Side-chain swaps in a nanobody against a Campylobacter lipoprotein carrier

The target was the outer membrane lipoprotein carrier protein of Campylobacter.

Target sequence: MRKFILIFILSLNLFGSSQLEFKTLFGDFIQTITSQDQKISYTGTLAIDKEIGAFWHYKTPATKLIYFNKKQVVIIEPELEQAIITNLKNSPDIANILQNAKKLTDNEFQTIYDDTTYNIIIENSLPKLISYEDKLGNQAIIKFTQISKNQTIDTQLLIPQIPNNYDIIAN

Starting nanobody, numbered sequentially along the chain: EVQLVESGGGLVQPGGSLTLSCAASGFTFSSYYMAWYRQAPGKKRELVAFINRLSSPYYMDSVKGRFTISRDNAKNSVYLQMNSLRAEDTAVYYCAARGSSSRSRSWGQGTLVTVSS

Every structure and effect described here came from computed predictions, not measurements.

What swapping the binder's phenylalanine 50 to leucine and arginine 98 to asparagine did was reduce predicted binding. Phe50 had rested on target Ile121, Leu129 and Ser131, and Arg98 had formed a salt bridge with target Glu108. The variant could not be placed reliably, and either loss may have mattered. The starting design remained the template, the best design so far.

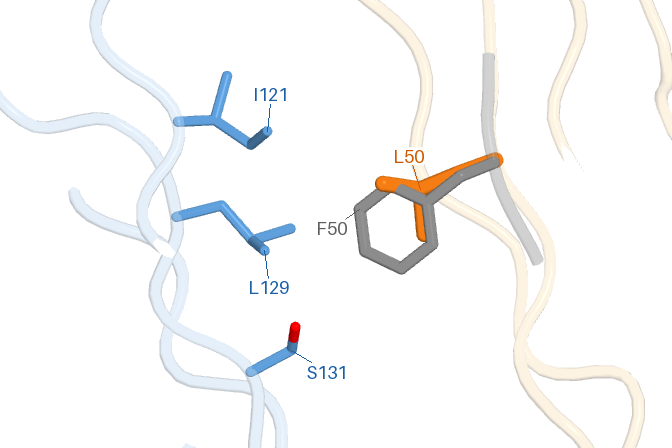
Phenylalanine 50 to leucine, with the old side chain gray, the new one orange, and target Ile121, Leu129 and Ser131 blue. In every panel, a dashed line is a polar contact in that particular model; the text follows the consensus of the predictions, so the two can differ.

In models of the complex, the serine 102 to glycine variant bound less favorably than the template. Ser102 had only grazed target Gln110, and the variant had no dependable pose, so contacts explained little. Glycine may have made the CDR3 loop too flexible.

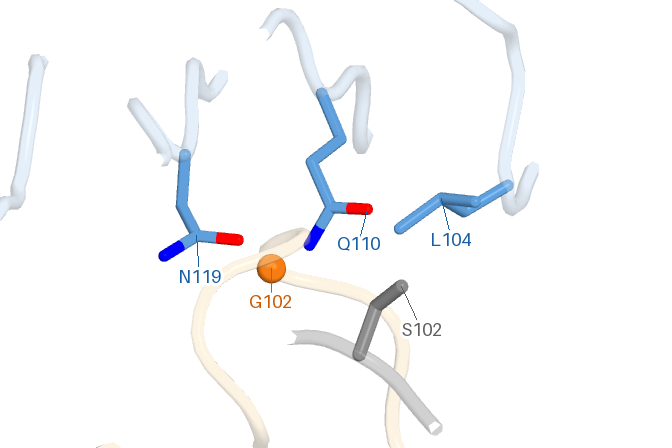
Serine 102 to glycine, overlaid on the template's pose, with target Leu104, Gln110 and Asn119.

Phenylalanine 50 to methionine and serine 102 to glutamate were evaluated next, and the result was a looser predicted binder. Its placement was uncertain. A flexible chain may have covered target Ile121 and Leu129 less well than a flat ring, though the added charge could also have been responsible.

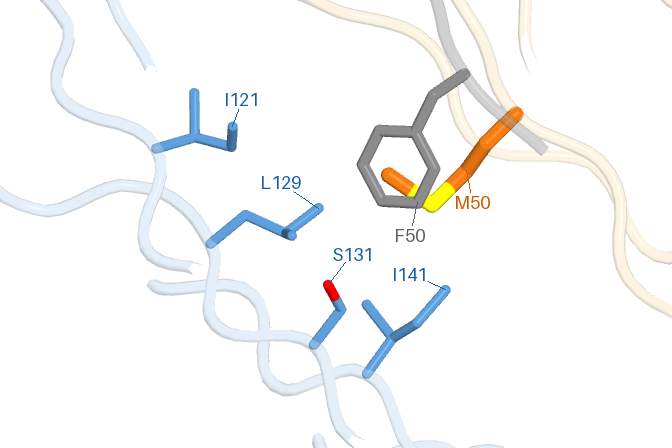
Phenylalanine 50 to methionine, with target Ile121, Leu129, Ser131 and Ile141.

With tyrosine 33 to phenylalanine and serine 100 to aspartate, the binder's predicted hold was weaker. The first swap removed the hydroxyl from a residue that had hydrogen-bonded to target Gln139. The second put an acid where serine had brushed target Thr117 and Glu133, possibly causing repulsion. No reliable pose emerged to separate these explanations.

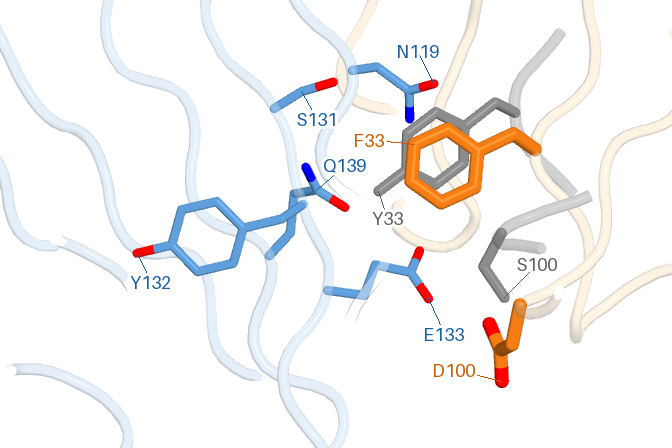
Tyrosine 33 to phenylalanine and serine 100 to aspartate, with target Asn119, Glu133 and Gln139.

The glycine 99 to lysine variant's engagement with the target was predicted to intensify, and it became the template. Neither residue touched the target steadily, but binder Arg103 now lay against target Leu104. The benefit was probably indirect, perhaps because replacing glycine restricted the shape of CDR3.

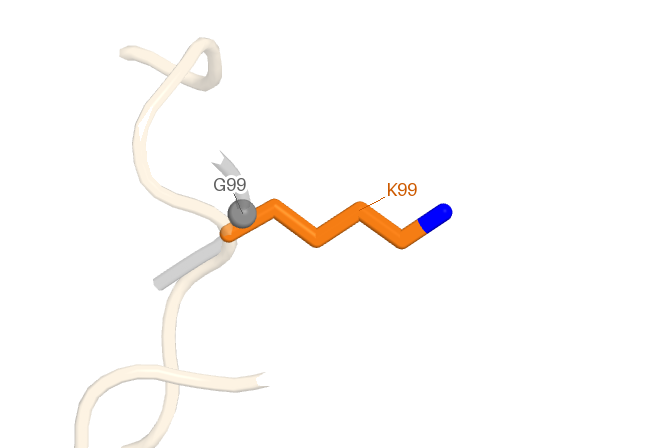
Glycine 99 to lysine, with no target residue near enough to draw.

What arginine 53 to histidine and serine 101 to leucine did was leave predicted binding about as it was. His53 gave up arginine's salt bridge to target Glu133 and hydrogen bond to the target's Gly137 backbone, and binder Lys44 lost its bridge to target Asp106. Leu101 turned light contacts into packing against target Thr117 and a backbone hydrogen bond to target Gln110. Gains and losses may have cancelled, and neither swap was kept.

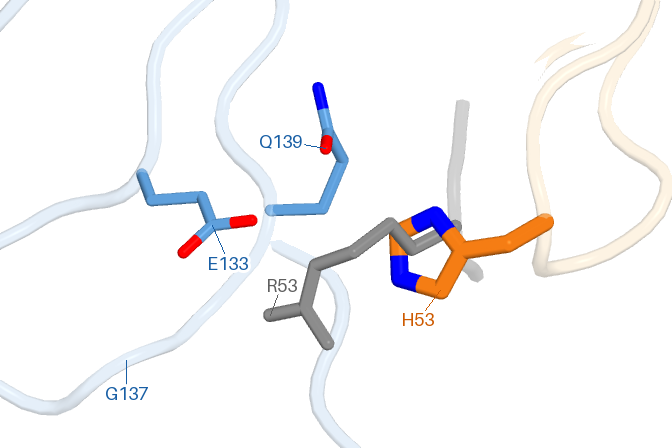
Arginine 53 to histidine, with target Glu133, Gly137 and Gln139.

When modelled, the variant with tyrosine 33 to threonine and serine 101 to glycine bound less favorably than the template. Tyr33 had skimmed target Asn119, Ser131, Tyr132, Glu133 and Gln139, whereas the shorter threonine reached nothing consistently. Gly101 retained only a faint contact with target Thr117. Lost reach and a looser loop were both plausible causes.

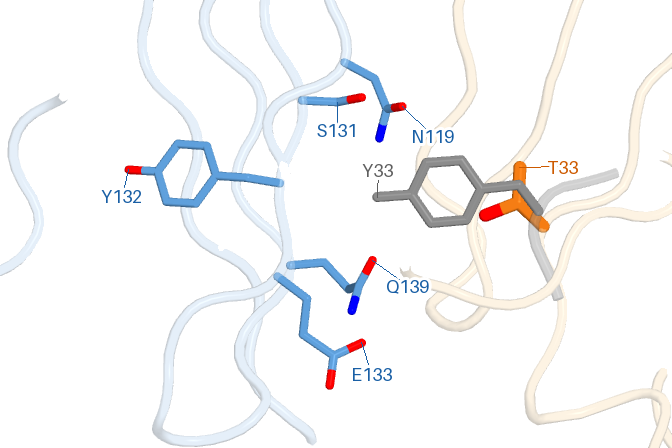
Tyrosine 33 to threonine, with target Asn119, Ser131, Tyr132, Glu133 and Gln139.

Tyrosine 33 to histidine was evaluated alone, and it gave a far looser predicted binder. The model found no trustworthy placement. Light as tyrosine's contacts with the target strands had been, a smaller, more polar ring apparently could not replace it.

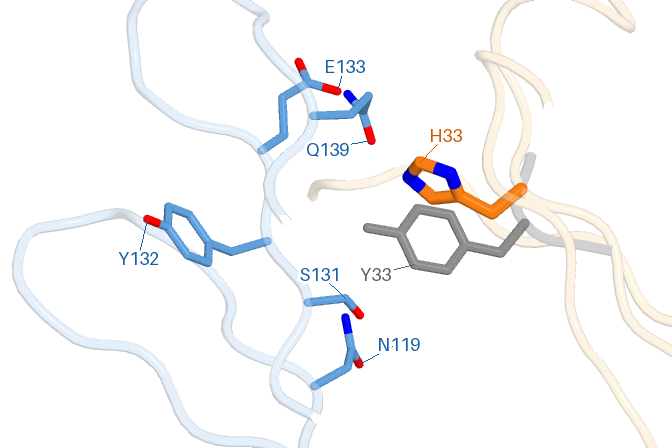
Tyrosine 33 to histidine, with target Asn119, Ser131, Tyr132, Glu133 and Gln139.

With serine 102 to tyrosine and arginine 103 to isoleucine, the computed hold was far weaker. The Ser102 backbone had hydrogen-bonded to target Gln110, while Arg103 had lain along target Lys102 and Leu104 despite the lysine's like charge. The variant's pose was unresolved, but a bulky ring or a branched chain may have disrupted this arrangement.

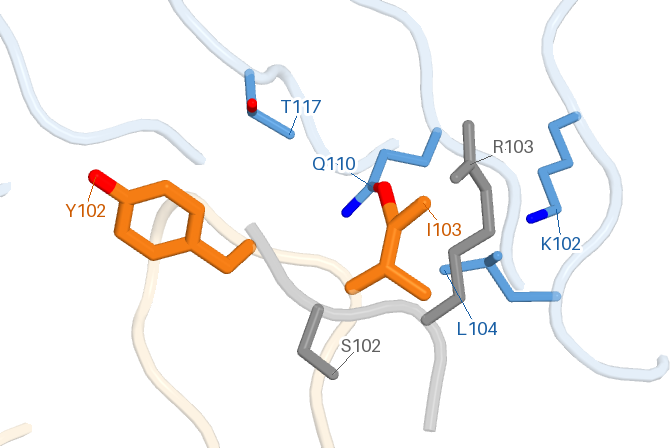
Serine 102 to tyrosine and arginine 103 to isoleucine, with target Lys102, Leu104, Gln110 and Thr117.

With leucine 54 to glycine and serine 56 to glutamate, engagement was expected to strengthen, and both swaps entered the template. Gly54 surrendered leucine's packing against target Thr34, Ser35 and Gln139. Where serine had hardly reached the target, however, Glu56 formed salt bridges with its Lys39 and Lys143 and rested on its Thr32 and Ile141. Pairing an acid with these lysines was the likeliest benefit, although neither swap was tested alone.

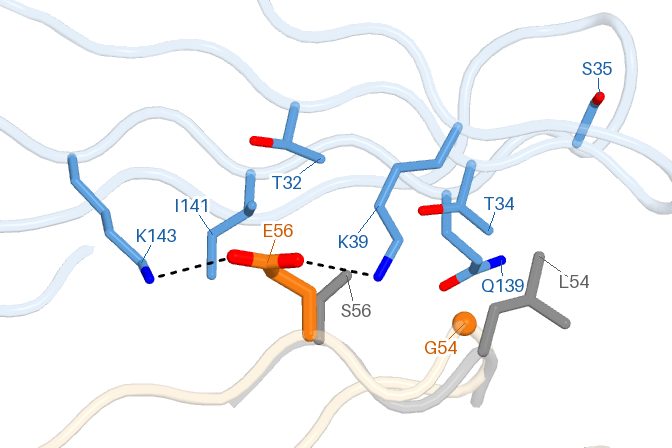
Leucine 54 to glycine and serine 56 to glutamate, with target Thr34, Lys39, Ile141 and Lys143.

What glycine 54 to glutamine and tyrosine 58 to phenylalanine did was lower predicted binding. Gln54 added packing against target Thr34 and Gln139. Phe58 stayed on target Ile121, Lys128 and Leu129 but lacked tyrosine's hydrogen bond to target Glu123. Losing that bond, or glycine's backbone freedom, may have outweighed the new contacts.

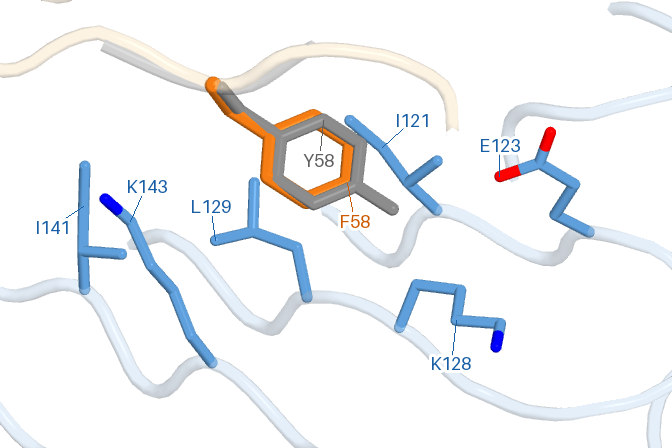
Tyrosine 58 to phenylalanine, with target Ile121, Glu123, Lys128 and Leu129.

In the modelled complex, the variant with glycine 54 to glutamine and arginine 103 to aspartate bound less favorably. Gln54 hydrogen-bonded to target Gln139, but Asp103 made no lasting contact, even though its charge complemented target Lys102. The binder shifted, losing the packing of its Glu56 and the bridge from its Lys44 to target Asp106. Aspartate was perhaps too short to stand in for arginine.

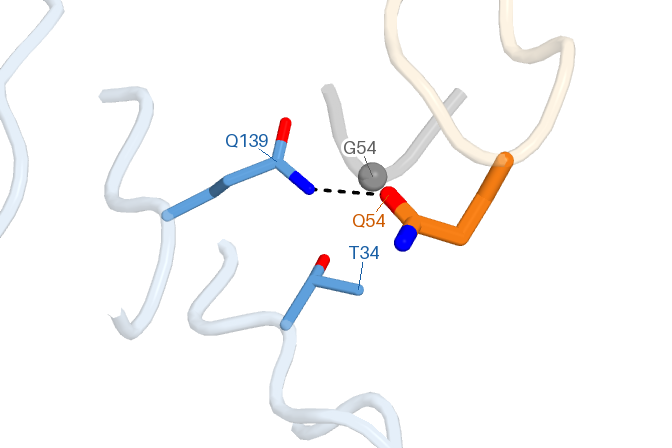
Glycine 54 to glutamine, with target Thr34 and Gln139.

In the arginine 103 to glycine variant, the predicted hold was far weaker. The side chain that had covered target Lys102 and Leu104 was gone, and no convincing pose remained. This lone swap suggested that arginine's packing, or its restraint of the loop, mattered more than any charge repulsion.

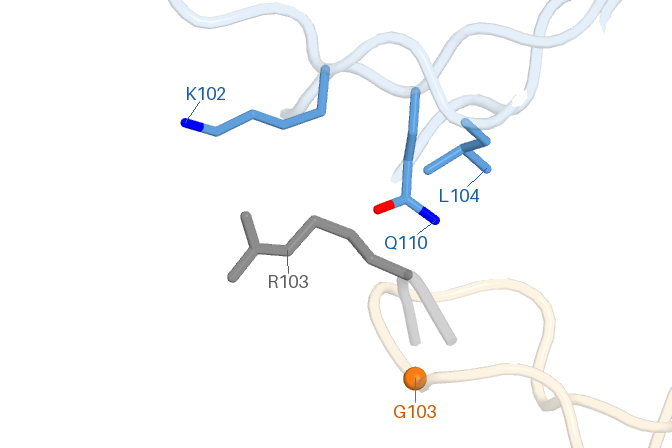
Arginine 103 to glycine, overlaid on the template's pose, with target Lys102, Leu104 and Gln110.

The tyrosine 58 to valine variant's engagement was predicted to fade sharply. Valine reached target Leu129 but lost the target's Ile121, Lys128 and Glu123, and neighboring binder Pro57 lost its backbone hydrogen bond to target Lys143. A small branched side chain seemed unable to span the patch that the ring had covered.

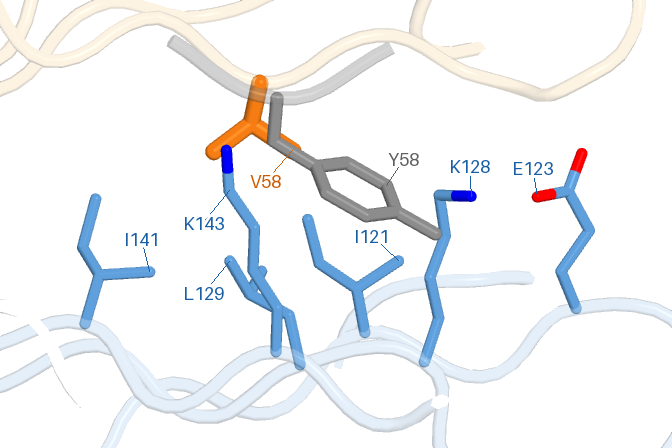
Tyrosine 58 to valine, with target Ile121, Glu123, Lys128, Leu129 and Lys143.

Glutamate 56 to asparagine and tyrosine 58 to phenylalanine were evaluated together, and the binder was predicted to be about as tight as the template. Asn56 replaced the salt bridges with hydrogen bonds to target Thr34 and Lys39. Phe58 kept the ring's packing, and binder Asp61 gained a bridge to target Lys128. Neither swap was kept, but the result hinted that Gln54 had been the liability when paired with Phe58 earlier.

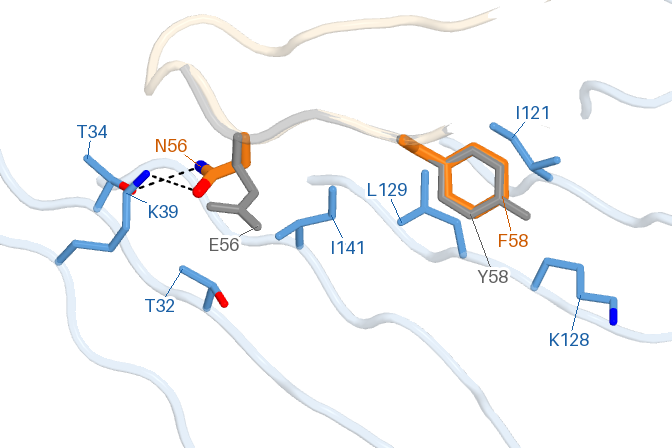
Glutamate 56 to asparagine and tyrosine 58 to phenylalanine, with target Thr34, Lys39, Ile121, Lys128 and Leu129.

With arginine 53 to asparagine and serine 102 to threonine, the predicted hold was stronger, and both swaps were kept. Asn53 still lay against target Gln139 without arginine's bridge to target Glu133, and Thr102 preserved the backbone bond to target Gln110. Binder Tyr33 now settled onto target Asn119 and Ser131 and hydrogen-bonded to the target's Tyr132 backbone. The smaller Asn53 may have made room for it, or threonine may have steadied CDR3.

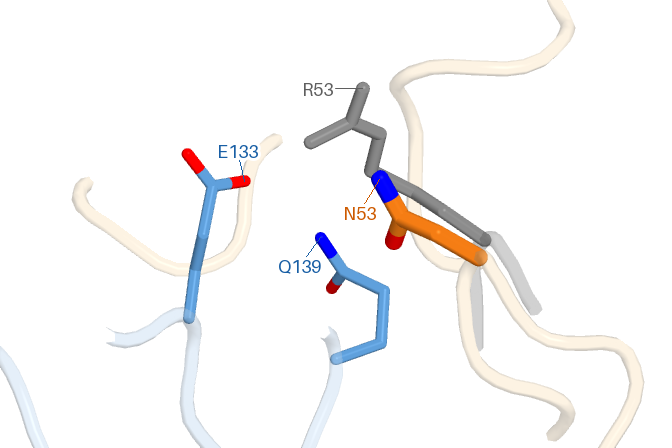
Arginine 53 to asparagine, with target Glu133 and Gln139.

This variant was the best overall, carrying Asn53, Gly54, Glu56, Lys99 and Thr102. It was predicted to bind far better than the starting design, with moderate confidence in its interface.

Final sequence: EVQLVESGGGLVQPGGSLTLSCAASGFTFSSYYMAWYRQAPGKKRELVAFINNGSEPYYMDSVKGRFTISRDNAKNSVYLQMNSLRAEDTAVYYCAARKSSTRSRSWGQGTLVTVSS

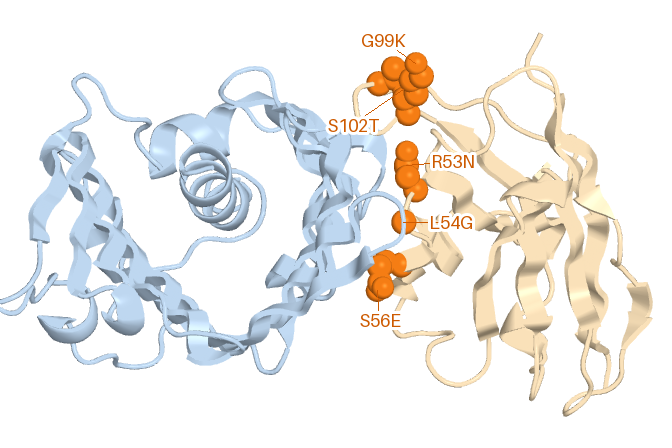
The final complex, with the target pale blue, the binder pale orange, and side chains that differ from the start as orange spheres.

The predictions favored aromatic binder residues against the target's strands: tyrosine at 33, a ring at 58 with or without its hydroxyl, and probably phenylalanine at 50, which was only changed alongside other swaps. In CDR2 they favored glutamate at 56 facing target Lys39 and Lys143, with asparagine tolerated, alongside glycine at 54 and asparagine at 53, all inferred from paired swaps. In CDR3 they favored lysine at 99, a small hydroxyl-bearing residue at 102, and a long arginine at 103 across target Lys102 and Leu104. They disfavored shrinking residues 33, 58 or 103, placing glycine at 102 and, less certainly, placing glutamine at 54.